# Designing a minibinder for an SLH domain-containing protein

The target was an SLH domain-containing protein from Tissierella pigra.

Target sequence: MKGEREMDKIKCMKKVIEVMLDGKEPKYLDFEEYIPETQDFAQLLYEMQENGYIKGFDFARAKGKPSIPFIDKDAKVTDLGIKFYKN

Starting binder: NSLRIGANNMSPEETLREVRDGLEEQARKYPDEESIESFRRILEKKEERFKEEGKEAVADDLREIIEILKKIQEKPGVDPGEALKELVANMQ

The predicted pose of the binder on its target:
Amino acid sequence: MKGEREMDKIKCMKKVIEVMLDGKEPKYLDFEEYIPETQDFAQLLYEMQENGYIKGFDFARAKGKPSIPFIDKDAKVTDLGIKFYKN
Amino acid sequence: NSLRIGANNMSPEETLREVRDGLEEQARKYPDEESIESFRRILEKKEERFKEEGKEAVADDLREIIEILKKIQEKPGVDPGEALKELVANMQ
Repeated sequence: MKGEREMDKIKCMKKVIEVMLDGKEPKYLDFEEYIPETQDFAQLLYEMQENGYIKGFDFARAKGKPSIPFIDKDAKVTDLGIKFYKN
Repeated sequence: NSLRIGANNMSPEETLREVRDGLEEQARKYPDEESIESFRRILEKKEERFKEEGKEAVADDLREIIEILKKIQEKPGVDPGEALKELVANMQ
């Protein structure tokens, strides 16, 4: 019941990759159980893109941080993202 | 799985729905000038890309939203959050 932990971050990243491999846009509502703030979800996607696991996102900004993710024309999981997912 | 997913191309309808959802979140959580400006610049990129693809209807819709956002940014006497909510309500 109160098991939401930092380990959930890796689980969330892998779920983002699963959703994208299905050809779908990852949406905050799918992660609401694990990520209590929408800006934390935007930050997760931003970090995944900065780490090279995914690409094709733009981000609105608030208070100098990512706030709302948007798919640019193409959003993809990279080869590095696939390797991360299989780990 | 060596699967390389292709372009995750959003249709005009999917794009406008994403924009509407984003504006609704922005109205509730990020009504500040920085957030509105950053959102507007994203829409300008989307408009340009749809124009390049010859999809003028969605590009025109995006331009209309962009112009409303500019007006919201220029009206210091108007609550940006309420103005954004009104914009979202009119995007039916």

Every structure and outcome here was computed by a prediction model, and none was measured in an experiment.

1. The first mutant combined E18K and I42L. In the starting template, E18 on helix 1 touched target F70 and hydrogen-bonded to the backbone of target I71, while I42 on helix 2 rested against target D58, F59, A60 and F70. The prediction suggested that the pair may render the binder far less potent. No reliable binding pose emerged, so contacts could not explain the drop, and neither substitution could be blamed alone. Both were discarded.

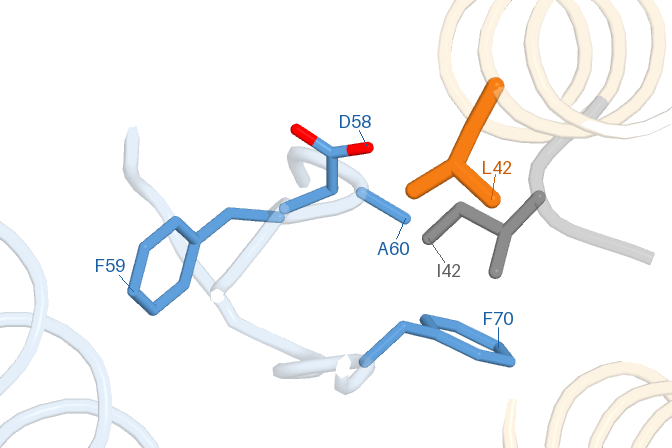
I42L beside target D58, F59, A60 and F70, with the old side chain in gray, the new one in orange and target residues in blue. Only one of the repeated predictions is pictured each time, with dashes for its possible hydrogen bonds; a bond that most other predictions lack is treated as absent in the text.

2. N9S changed a residue in the binder's N-terminal loop that only grazed target K73 and D74. Here's what it did: it raised predicted affinity, and the mutant became the template. Serine made equally little contact, but binder R49 gained a hydrogen bond to the backbone of target D72. The benefit may have been indirect, through a small shift in how the binder sat.

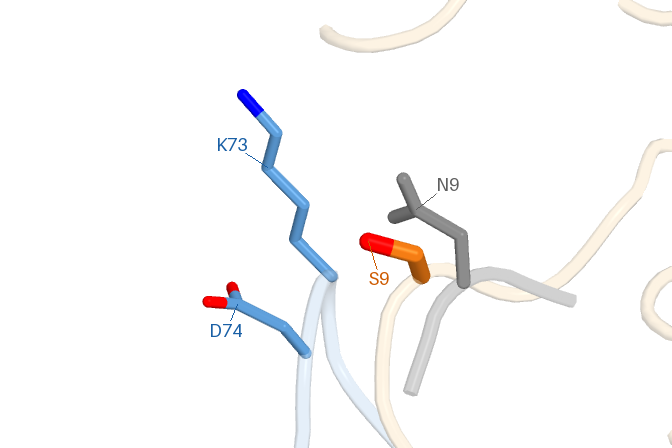
N9S near target K73 and D74.

3. N8I replaced the neighboring loop asparagine, which brushed target K73, D74 and A75. When it was introduced, modelled binding improved greatly, and this mutant took over as the template. The isoleucine nestled among target M20, G23, K24 and I71, and its backbone hydrogen-bonded to that of target A75. A branched, nonpolar side chain probably filled a hydrophobic patch that asparagine had left unused, anchoring the loop.

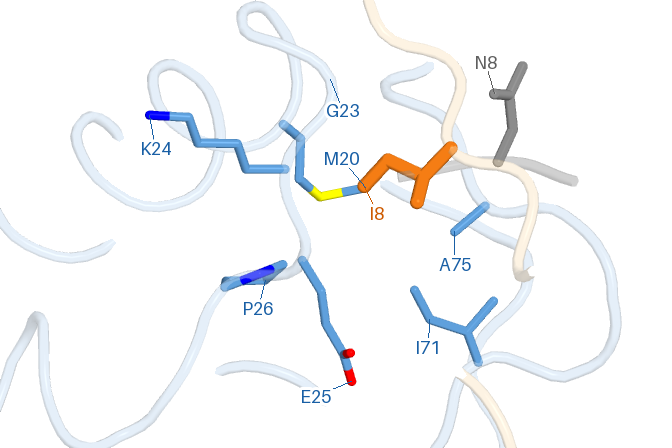
N8I among target M20, G23, K24, I71 and A75.

4. I42M and R49K came together on helix 2. I42 lay across target D58, F59, A60 and F70, while R49 held target D72 through a salt bridge and a hydrogen bond to its backbone. The model indicated that this pair may make the binder less potent, so the template stayed. M42 reached only target D58 and F70, and K49 kept the salt bridge without the hydrogen bond. A poorer fit at either site could have been responsible.

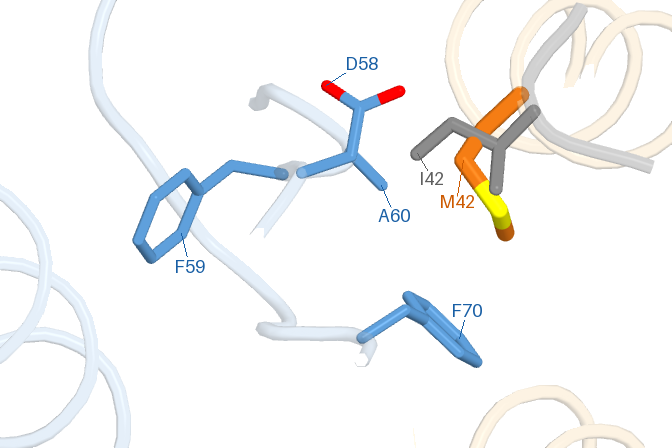
I42M with target D58, F59, A60 and F70.

5. Q26H was paired with R49Q. Q26 on helix 1 skimmed target I68, and R49 was the charged partner of target D72. Here's what the pair did to computed affinity: it lowered it sharply, and neither substitution was kept. H26 touched target I68 and hydrogen-bonded to target S67, while the neutral Q49 offered D72 just a hydrogen bond. The binder's loop also lost hydrogen bonds to target K73 and D74, so the cost may have spread beyond the substituted sites.

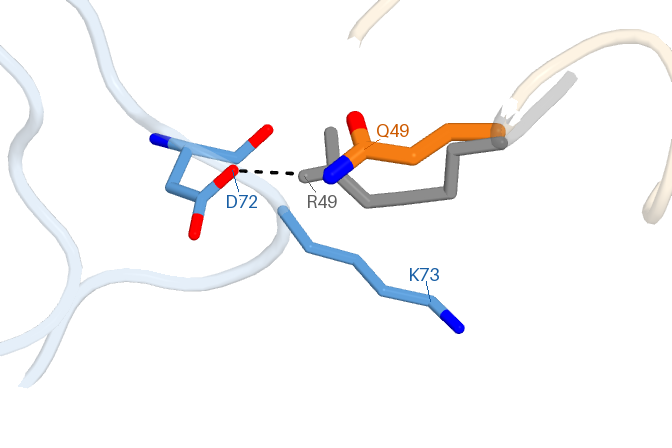
R49Q next to target D72 and K73.

6. G22A added a methyl group to a helix 1 glycine that scarcely reached target I68, and R49Y put an aromatic ring in place of the arginine bound to target D72. With both introduced, predicted binding was much weaker, and the template stood. A22 met target I68 and F70, while Y49 left D72 and leaned on target K73. The same loop hydrogen bonds disappeared again. Crowding at position 22 or the ring at 49 might have shifted the binder.

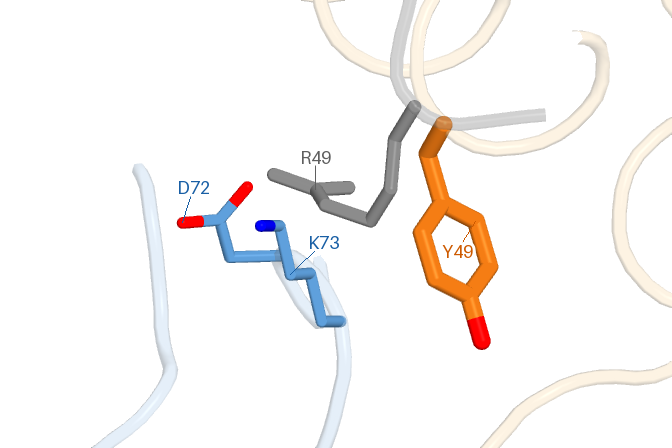
R49Y alongside target D72 and K73.

7. I8M altered the loop residue seated against target M20, G23, K24 and I71. The calculation suggested that it may leave the binder less potent, so isoleucine was retained. Methionine kept the backbone hydrogen bond with target A75 and touched target G23, K24, E25, I71 and A75, but no longer M20. Hydrophobicity alone seemed insufficient: the compact, branched isoleucine probably fitted better than a long, flexible chain.

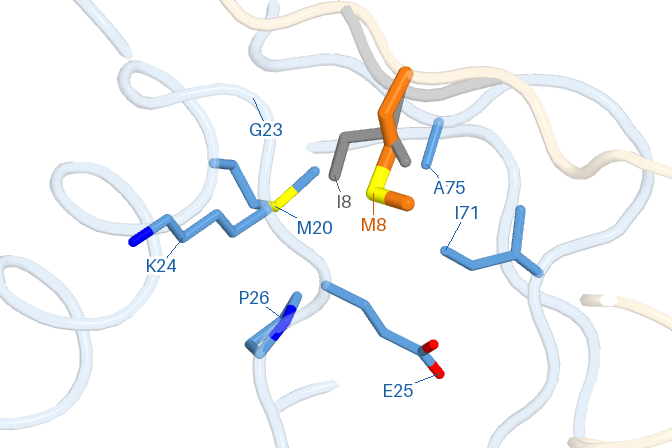
I8M with target M20, G23, K24, E25, I71 and A75.

8. K29D reversed the charge of a helix 1 residue that hydrogen-bonded to target T38. Here's what that did in the model: it kept affinity about the same, and the template was unchanged. Aspartate also bonded to T38, and binder Y30 gained hydrogen bonds to target T38 and the backbones of Q39 and S67. The position appeared to accept either charge, perhaps because both side chains could bond to the threonine.

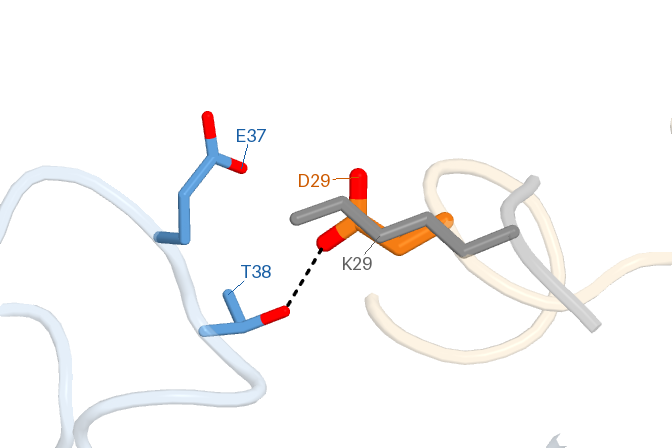
K29D near target E37 and T38.

9. M10L was combined with Q73E. In the binder's loop, M10 touched target I71 and shared a backbone hydrogen bond with target K73; binder Q73, on helix 3, had no lasting target contact. When both were introduced, predicted binding improved, giving a new template. L10 stayed against I71 without that hydrogen bond, binder A7 settled onto target D74, and E73 remained off the interface. Leucine may have seated the loop better, although its effect was not separated from that of the added charge.

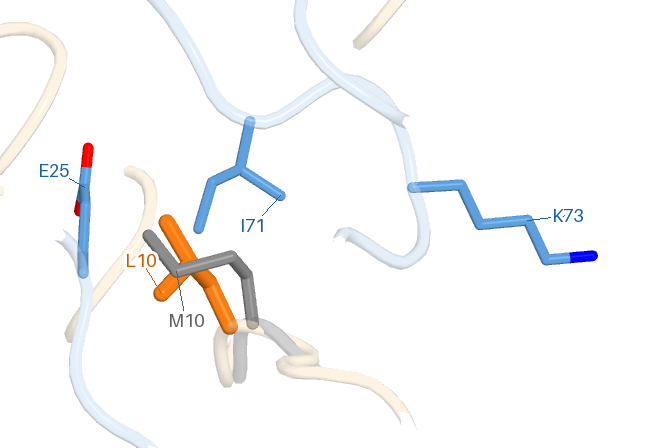
M10L beside target E25, I71 and K73.

10. K45Y replaced the helix 2 lysine that formed a salt bridge with target D58. The prediction was that it may render the binder less potent, and it was set aside. The tyrosine lay against target D72 instead, and binder R49 lost its hydrogen bond to that residue's backbone. Giving up a charge pair and disturbing a neighbor probably cost more than the ring contributed.

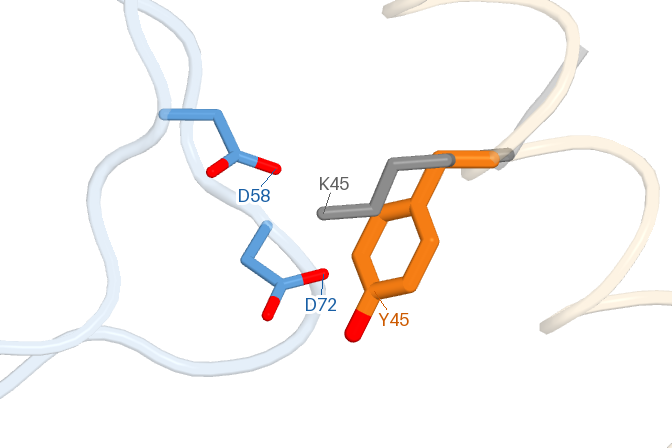
K45Y with target D58 and D72.

11. I42V trimmed the helix 2 side chain that covered target D58, F59, A60 and F70. Here's what the trim did: it left expected affinity essentially unchanged, and I42 stayed in the template. Valine lost touch with F59 but kept the other partners. A smaller branched hydrophobe was apparently enough for this strand surface.

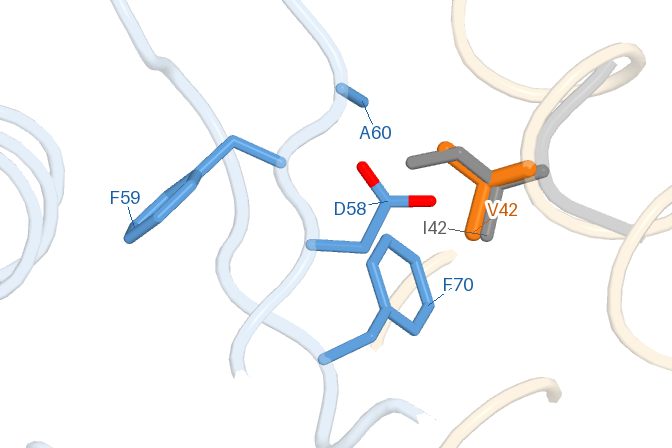
I42V against target D58, F59, A60 and F70.

12. I8K came with K46M. I8 occupied the patch around target M20 and I71, while K46 on helix 2 lay along target F70 and hydrogen-bonded to the I71 backbone. When these entered the template, modelled binding weakened greatly, and both were dropped. K8 retained only the I71 contact and the backbone bond with target A75; M46 still touched F70 but lost the hydrogen bond. A charge on a nonpolar patch and a missing hydrogen-bond donor were both plausible causes.

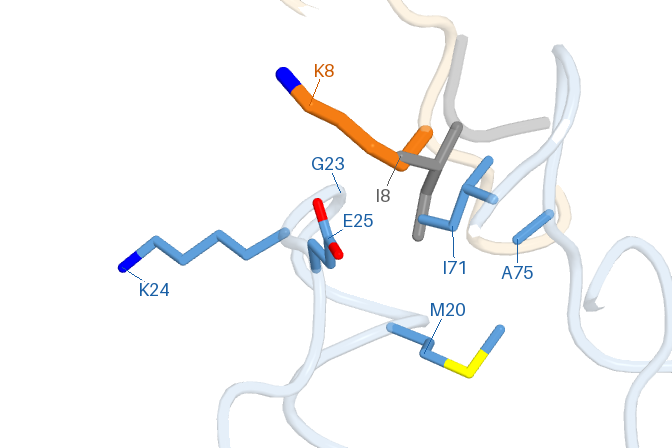
I8K among target M20, G23, K24, I71 and A75.

13. E18Q was tried with Y30L. Binder E18 sat close to the like-charged target E25, touched target F70 and bonded to the I71 backbone. Y30, in the loop after helix 1, contacted target Q39, A62, S67 and I68. The model suggested that the pair may make the binder far less potent, and it was not adopted. Q18 hydrogen-bonded to target E25 but let go of I71, and L30 found no stable partner. Any relief of charge repulsion was apparently outweighed by one or both losses.

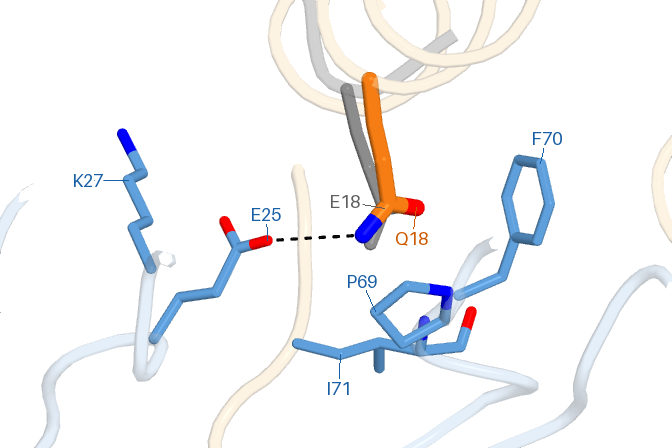
E18Q near target E25, K27, F70 and I71.

14. S9N restored the original loop asparagine, alongside R49H on helix 2. S9 hydrogen-bonded to target D74, and R49 gripped target D72 while touching K73. Here's what the combination did: it held predicted affinity about level, so the template remained. N9 bonded to both the side chain and backbone of D74, while H49 touched only K73. Either the added loop contacts offset the lost salt bridge, or that bridge was less important than it looked.

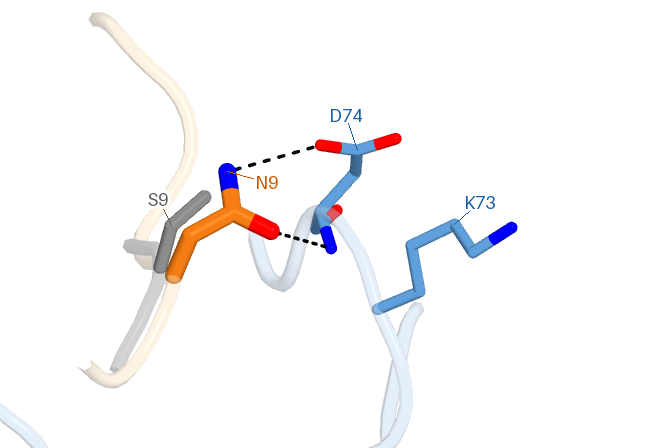
S9N beside target K73 and D74.

15. R4V removed a positive charge near the binder's N-terminus, where arginine had no persistent contact with the target. When it was introduced, computed binding was essentially unchanged, and it was not carried forward. Valine did not engage the target either, which probably explained the indifference.

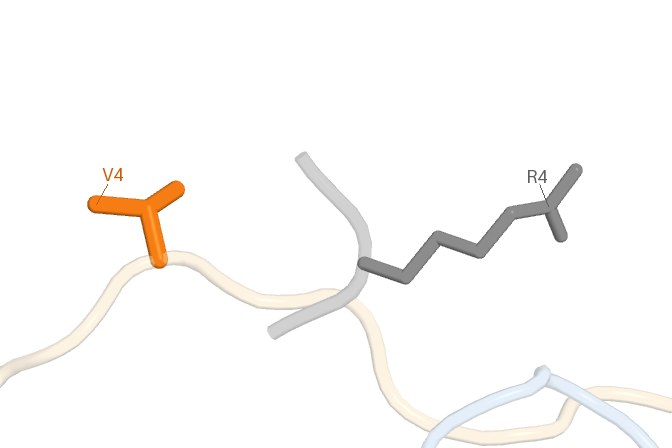
R4V with the old binder laid onto the new pose and no target residue close enough to draw.

16. A7G removed the methyl group of a loop alanine resting on target D74. The prediction indicated that it may leave the binder about equally potent, and the template kept alanine. Glycine only brushed target D74, A75 and K76, suggesting that the alanine's contact had contributed little.

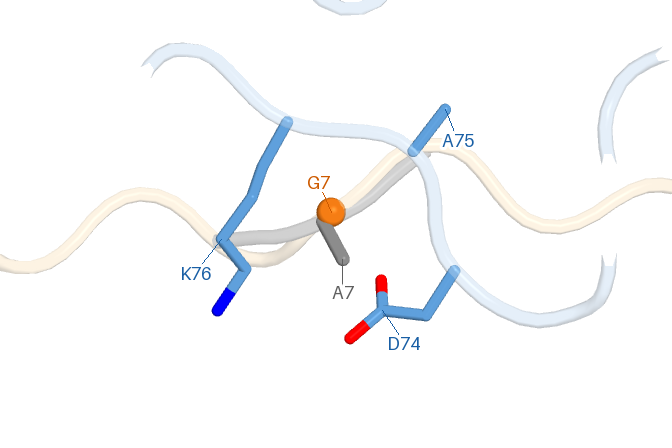
A7G near target D74, A75 and K76.

17. Y30N put a small polar residue in place of the loop tyrosine that spanned target Q39, A62, S67 and I68. Here's what it did: it lowered predicted affinity, and it was not kept. N30 had no sustained target contact, and binder R49 lost its salt bridge with target D72, although binder E34 gained one with target R61. Like leucine, asparagine probably lacked the reach and broad face of the aromatic ring.

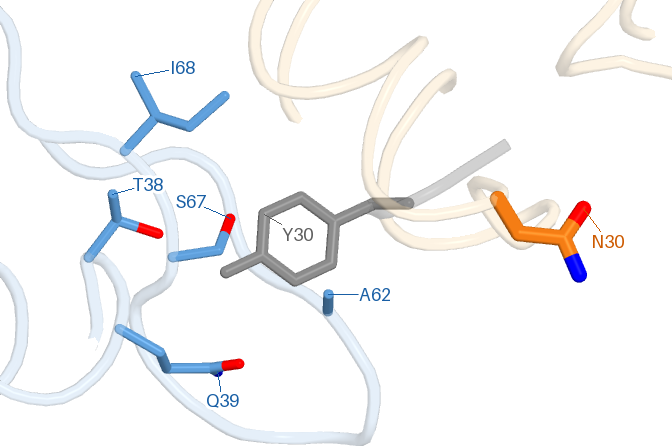
Y30N with target Q39, A62, S67 and I68.

The best design overall was mutant 9, which carried N8I, N9S, M10L and Q73E and was predicted to bind far better than the starting binder.

Final sequence: NSLRIGAISLSPEETLREVRDGLEEQARKYPDEESIESFRRILEKKEERFKEEGKEAVADDLREIIEILKKIEEKPGVDPGEALKELVANMQ

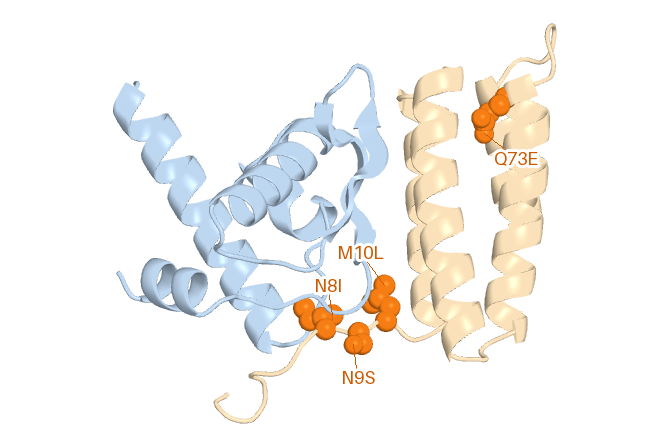
The whole final complex, with the target in pale blue, the binder in pale orange and the side chains that differ from the start as orange spheres.

Against this target, the predictions most clearly favored a branched hydrophobic anchor at binder position 8, reaching target M20 and I71. Isoleucine did better there than asparagine or methionine. Serine at 9 helped when introduced alone, and leucine at 10 was favored together with Q73E. Elsewhere, the predictions preferred tyrosine at 30 against target A62 and I68, lysine at 45 opposite target D58, and either isoleucine or valine at 42 over target A60 and F70.

With less certainty, since they were only changed in pairs, the predictions favored keeping binder E18 and K46, both hydrogen-bonded to the backbone of target I71. R49 opposite target D72 was also a reasonable choice, though histidine was tolerated alongside S9N. Binder positions 4, 7 and 29 accepted the substitutions tried. The changes to avoid, by these predictions, were a polar or long, flexible side chain at 8, a smaller nonaromatic one at 30, and trading the positive charge at 45 for a ring.